Interviewer: The target is a DNA-binding protein from Fusobacterium, possibly just one domain of it. Its sequence is: MVNIQNPTELYILKRLKELSEEDQLLAEEMVRSLGEWCRVEEVASYLKKSTRSIYQRIANDEIISRHYGNSVIIFTRSLIFILEKRENWKRSK

The starting nanobody, numbered sequentially rather than by an antibody scheme, is: EVQLVESGGGLVQAGESLRLSCAASGSISSLIVYGWYRQPPGKQREGVAAITTDGGAKYAESVKGRFAISKANAKNTVYLQMNSLRPEDTAVYYCKVSNLSAAYWGQGTQVTVSS

Predicted complex (target, then binder):
Amino acid sequence: MVNIQNPTELYILKRLKELSEEDQLLAEEMVRSLGEWCRVEEVASYLKKSTRSIYQRIANDEIISRHYGNSVIIFTRSLIFILEKRENWKRSK
Amino acid sequence: EVQLVESGGGLVQAGESLRLSCAASGSISSLIVYGWYRQPPGKQREGVAAITTDGGAKYAESVKGRFAISKANAKNTVYLQMNSLRPEDTAVYYCKVSNLSAAYWGQGTQVTVSS
Repeated sequence: MVNIQNPTELYILKRLKELSEEDQLLAEEMVRSLGEWCRVEEVASYLKKSTRSIYQRIANDEIISRHYGNSVIIFTRSLIFILEKRENWKRSK
Repeated sequence: EVQLVESGGGLVQAGESLRLSCAASGSISSLIVYGWYRQPPGKQREGVAAITTDGGAKYAESVKGRFAISKANAKNTVYLQMNSLRPEDTAVYYCKVSNLSAAYWGQGTQVTVSS
């Protein structure tokens, strides 16, 4: 459940509704692994990225996060927008 | 390091069926999603259907009820059963497999549906 806090979050939520079939399934797999909300350290470990890079993505409004007490939690589905997938086009054999 | 072999395309008349296959080999243990995209003549590539190794499936609205995706895990092969084909389904169909860090594309197979 996400209460919109700014226009950038509205944009992210709209993009989530427009995901390809593949990205919908990938987002659901991330939720199965991390829960609907997850901690920055969990994201860093899961995606094999530094916590600094995750905080930079938060600062750039690329994903949805919240302050919960002294912790930062991330809306797990929004992580789909920071995956840096390498595209591999196989050559004919 | 993942190799994909698509087959099953061809020319059919509207209303007929085709079944596409895509066999995956190589470093496949980390793959999460197997799927199909298509590129109609003169248009952008679009998603068609996708399935996880656990069997969860999603479909583009334009193909729901007509197409069915399935996976034979022992063969690492994903299938797309295409029923009630329409001329607008004419496209090059691409198998794609992916995880969170990489995606691999097949060479594509032509499907042509004549009226």

Where does it sit?

Designer: On the target's helical stretch from E21 to M30, around Y46, and along the strand from R86 to W89. Every structure and outcome here is a computed prediction, not a measurement. Each variant is compared with the parent, the best design so far.

Interviewer: What does A50M+Y104N do?

Designer: It is predicted to be severely damaging. In the parent, CDR2's A50 rests against target E21 and E22, and CDR3's Y104 against target N88. The variant cannot be placed reliably. Methionine may crowd the helix, but neither edit is isolated.

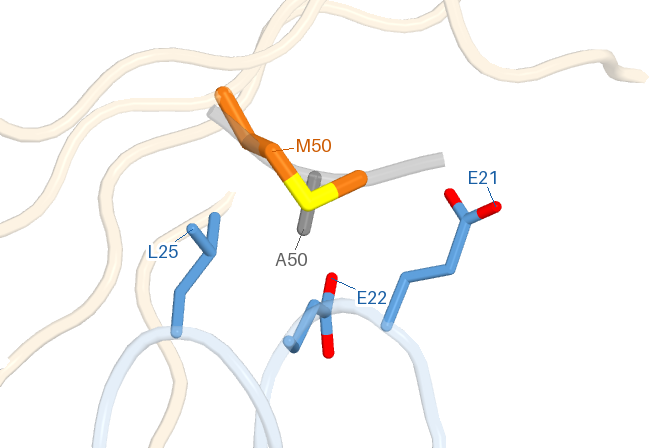
A50M near target E21, E22 and L25, with the old side chain gray, the new one orange and target residues blue. The close-ups each come from a single predicted structure, whose polar contacts are dashed; the text goes by what most predictions agree on, which may be fewer bonds.

Interviewer: And T52F, in CDR2?

Designer: Expect a much weaker binder. Threonine lies against target L25, whereas phenylalanine leaves no dependable binding arrangement. The ring is probably too bulky.

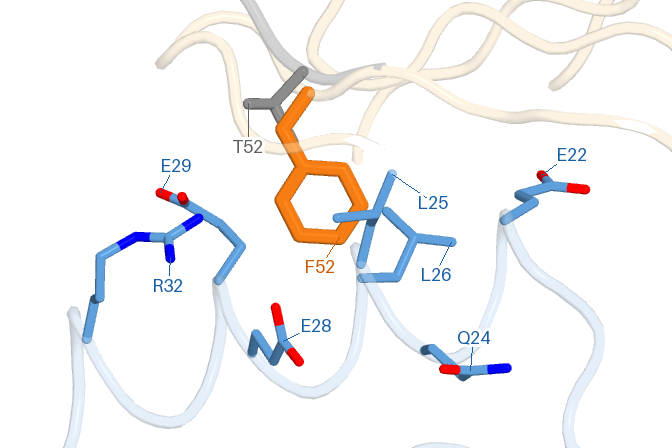
T52F, overlaid on the parent's pose, near target L25, E28 and E29.

Interviewer: What about S98T, in CDR3?

Designer: That is computed to be unfavorable. Serine hydrogen-bonds to target E22, while threonine only presses against it. The added methyl may turn the hydroxyl away.

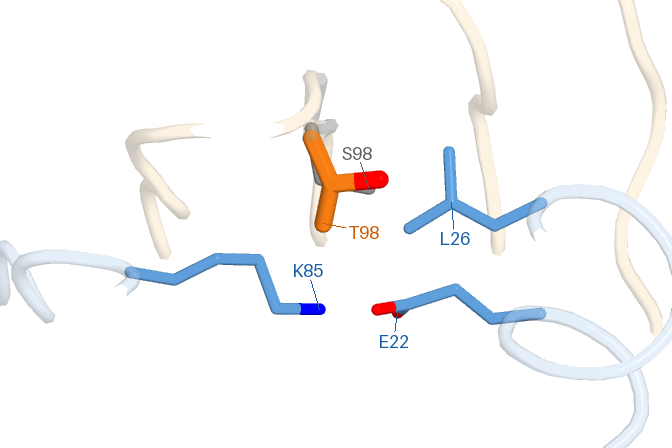
S98T with target E22, L26 and K85.

Interviewer: How does N99G+Y104K fare?

Designer: This CDR3 pair is predicted to be damaging. Glycine still grazes target L26, but lysine loses tyrosine's contact with N88. Although framework Y37 gains contacts, binder R45 leaves target W89, L100 leaves L26, and S101 loses its backbone bond to R86. Either edit could be responsible.

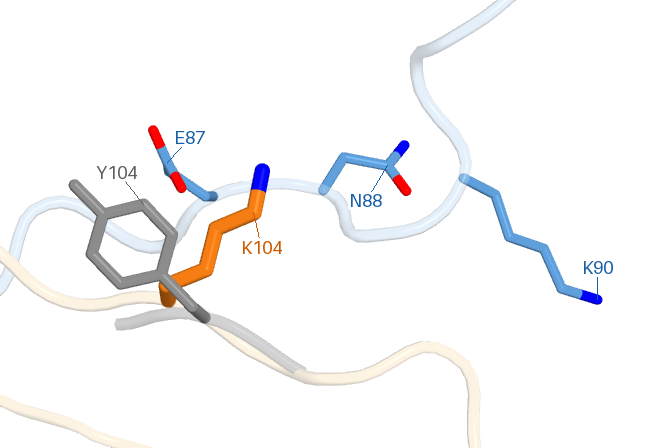
Y104K with target E87, N88 and K90.

Interviewer: And Y104T?

Designer: It is predicted to be tolerated, with no clear change, so the parent stays. Threonine only skims target N88, and binder A103 and W105 lose hydrogen bonds to that residue. The tyrosine ring seems dispensable.

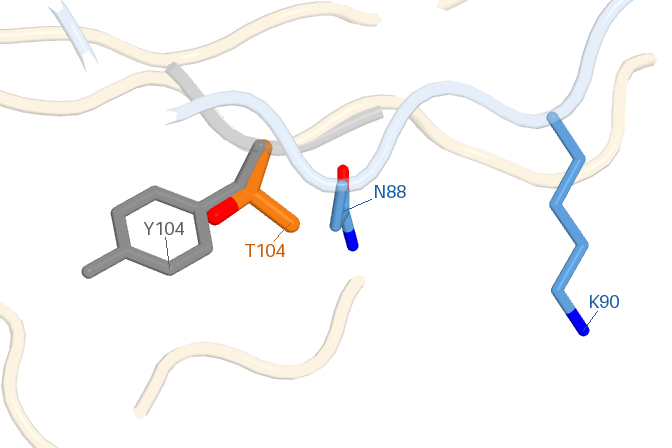
Y104T with target N88 and K90.

Interviewer: What happens with A103K, in CDR3?

Designer: The computed effect is strongly unfavorable. Lysine keeps alanine's backbone pairing with target R86 and N88 and adds contact with K85 and E87, but other bonds from the binder to N88 go. A positive charge beside target K85 may be the problem.

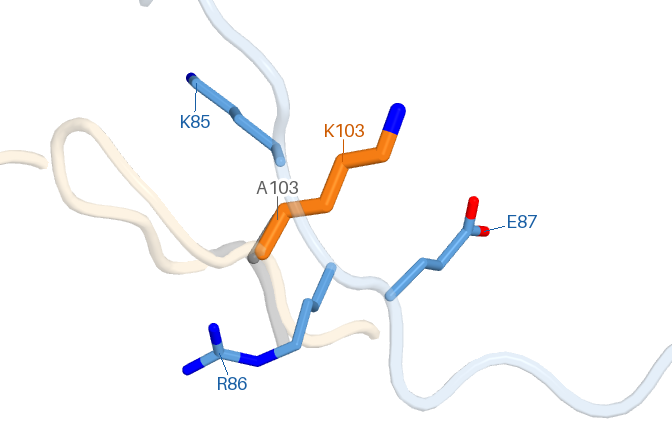
A103K with target K85, R86 and E87.

Interviewer: What of L100H+S101Q, also in CDR3?

Designer: That variant is expected to be a far weaker binder. Histidine keeps leucine's contacts with target L26, M30 and Y46 and adds L83, while glutamine keeps the backbone bond to R86. However, binder I32 leaves target E29, and bonds to N88 are lost. Polar histidine may suit this greasy patch poorly, though the edits aren't separated.

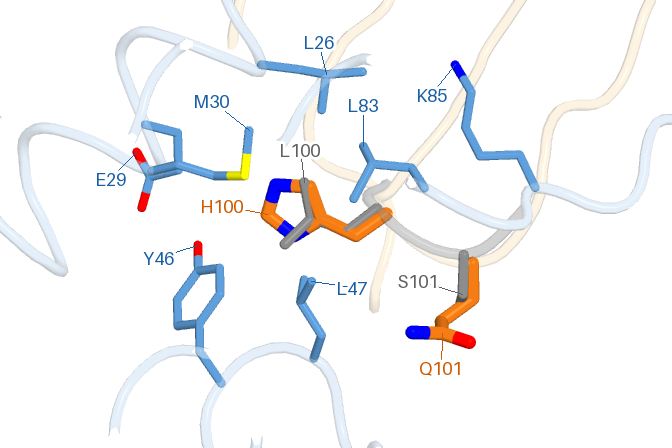
L100H+S101Q with target L26, M30, Y46 and L83.

Interviewer: And V33R, in CDR1?

Designer: It is predicted to be highly damaging. Valine nestles among target E22, L25 and L26, and with arginine no reliable complex emerges. Despite the nearby acid, there is probably no room for a long, charged side chain.

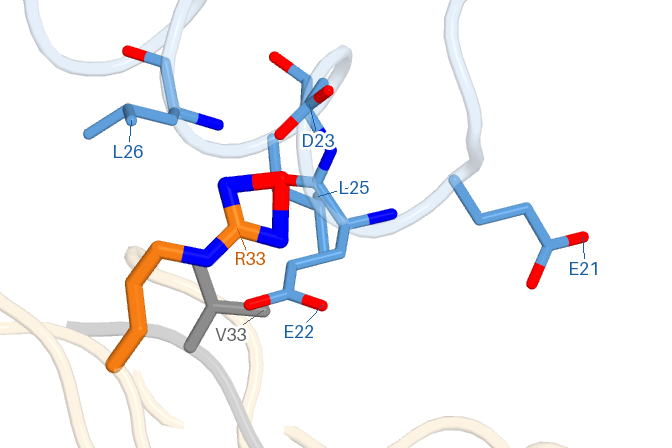
V33R with target E22, L25 and L26.

Interviewer: How about L100E+A102Y?

Designer: This pair is computed to be unfavorable. Glutamate touches target Y46 and L83 but gives up leucine's L26 and M30. Tyrosine leans on target R86, which alanine only brushed, and some bonds to N88 disappear. Charge in a hydrophobic patch is a plausible cause, but tyrosine may contribute.

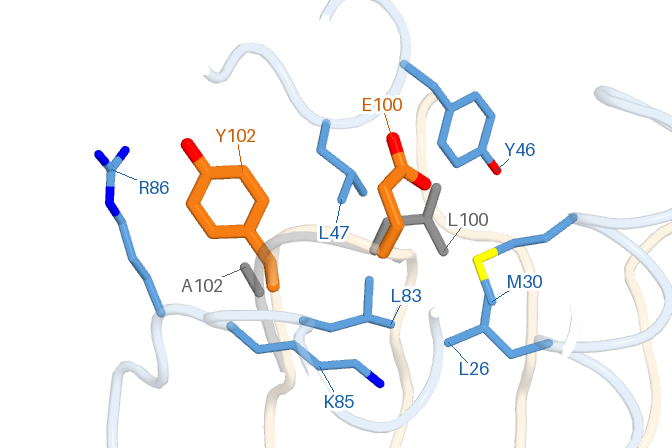
L100E+A102Y with target L26, M30, Y46 and R86.

Interviewer: What does V33R+Y104L give?

Designer: A much weaker binder is expected. With no trustworthy placement, neither valine's helix contacts nor tyrosine's contact with target N88 has a clear replacement. V33R does this alone, so we learn little about leucine.

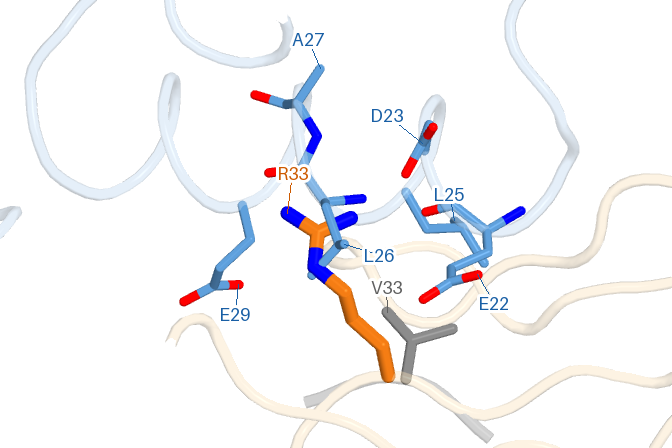
V33R, overlaid on the parent's pose, near target E22, L25 and L26.

Interviewer: And K58H, in CDR2?

Designer: The edit is predicted to be damaging. Histidine still lies along target E21, Q24 and L25, but lysine's salt bridge to E28 becomes a hydrogen bond. That suggests the full positive charge matters.

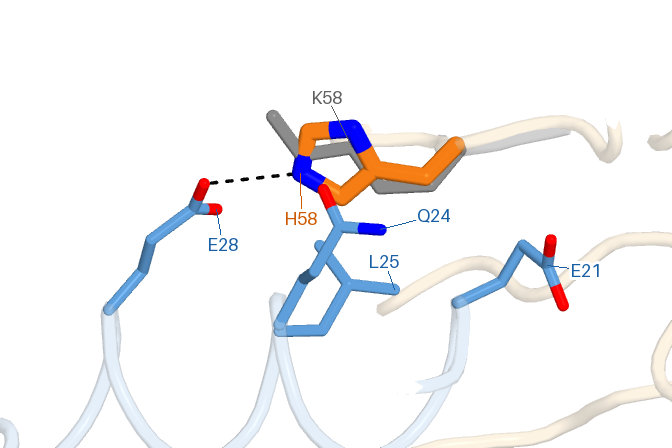
K58H with target E21, Q24, L25 and E28.

Interviewer: What about I51L+Y104W?

Designer: Together they are computed to be very unfavorable. At CDR2 position 51, either residue only grazes target L25, and tryptophan meets N88 as tyrosine does. Binder L100 slips off target L26, but the contacts don't explain so large a drop.

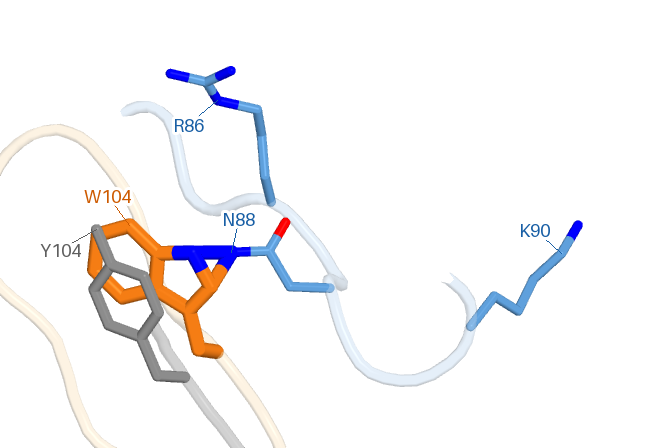
Y104W with target R86, N88 and K90.

Interviewer: And I32S+A103K?

Designer: That is predicted to be severely damaging. CDR1's I32 covers target L26 and E29 in the parent, and A103 pairs with the target strand, but this variant has no credible docking. A103K is already costly alone, so serine's share is unknown.

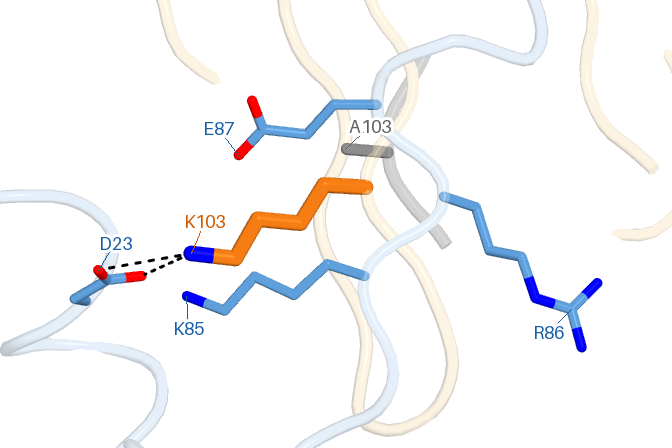
A103K with target K85, R86 and E87.

Interviewer: How does S101F fare?

Designer: It is predicted to be advantageous and becomes the parent. Phenylalanine keeps serine's backbone bond to target R86 and reaches L47 and K48. Covering that leucine and the lysine's hydrocarbon stem apparently outweighs binder L100 losing touch with target L26.

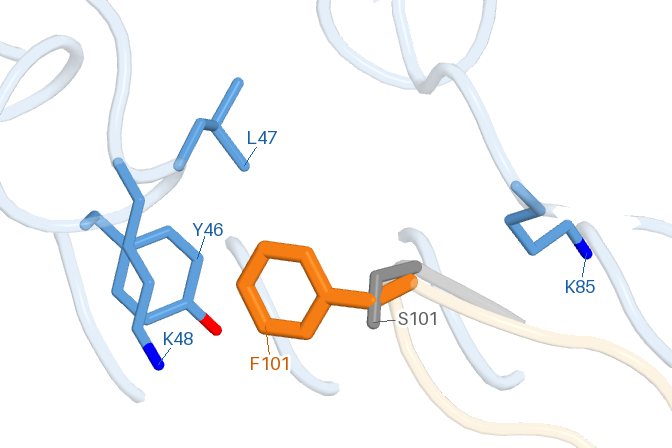
S101F with target Y46, L47 and K48.

Interviewer: And A102V?

Designer: It is predicted to be tolerated, essentially neutral, and isn't kept. Valine sits against target R86, where alanine only skims K85, R86 and N88. The extra contact seems to add little.

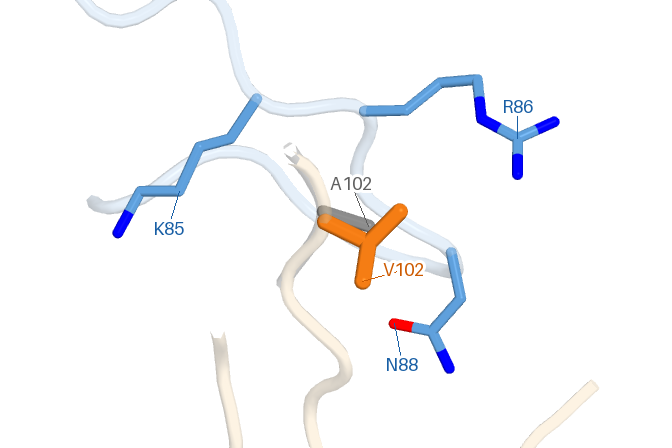
A102V with target K85, R86 and N88.

Interviewer: What about L100F+A102V?

Designer: This variant is expected to be a stronger binder, and both edits carry forward. The parent's leucine touches target M30 and Y46, while phenylalanine also reaches L26, E29, L47 and L83. Framework Y94 picks up target W89. Valine only brushes the strand and is neutral alone, so the ring filling this hydrophobic patch is the likelier cause.

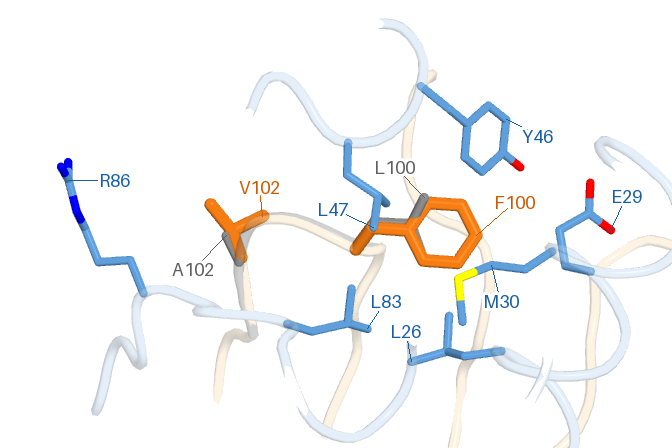
L100F+A102V with target L26, M30, Y46, L47, L83 and R86.

Interviewer: What does N99H do?

Designer: It is computed to be strongly unfavorable. Like asparagine, histidine hardly meets target L26 and K85. Binder K96 gains a salt bridge to target E87, but F100 loses target L47 and F101 loses K48. Position 99 may help shape the loop that presents those rings.

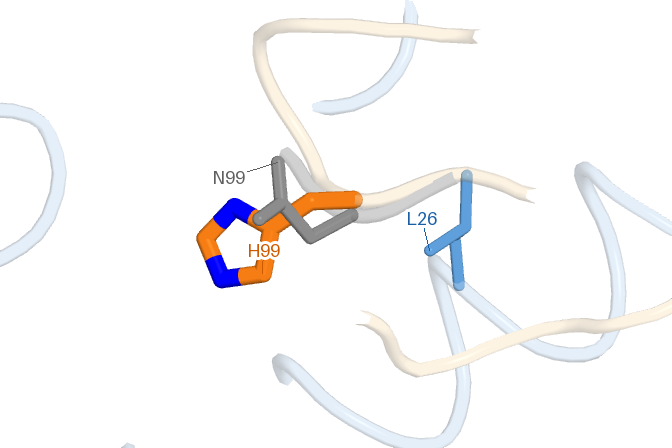
N99H with target L26.

Interviewer: And F101L?

Designer: A far weaker binder is expected. The backbone bond to target R86 survives, but the contacts with L47 and K48 vanish. Hydrophobicity alone seems insufficient without the ring's reach.

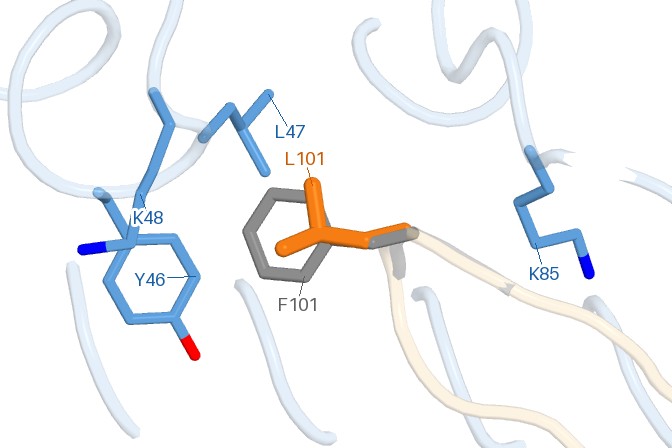
F101L with target Y46, L47 and K48.

Interviewer: Which design is best overall?

Designer: The one carrying L100F+S101F+A102V. It is expected to be a much stronger binder than the start, and its interface is modelled with confidence. Its sequence is: EVQLVESGGGLVQAGESLRLSCAASGSISSLIVYGWYRQPPGKQREGVAAITTDGGAKYAESVKGRFAISKANAKNTVYLQMNSLRPEDTAVYYCKVSNFFVAYWGQGTQVTVSS

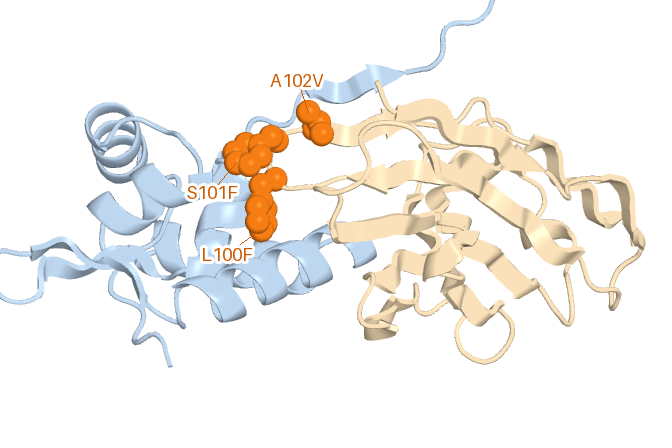
The final complex, with the target pale blue, the binder pale orange and side chains that differ from the start as orange spheres.

Interviewer: So what does this target want from a binder?

Designer: The predictions favor phenylalanine at binder position 100, against target L26, M30, Y46, L47 and L83, and another at 101, against L47 and K48. They favor keeping V33 and T52 compact against the helix, S98 bonded to target E22, and K58 paired with target E28. The backbones of binder 101, 103 and 105 pair with the target strand, with alanine preferred over lysine at 103. Position 102 accepts valine and 104 accepts threonine, without clear gain.

The predictions argue against bulk at 33 or 52, histidine at 58 or 99, threonine at 98 and leucine at 101. Polar or charged side chains at 100 also look risky, though that evidence comes only from paired edits.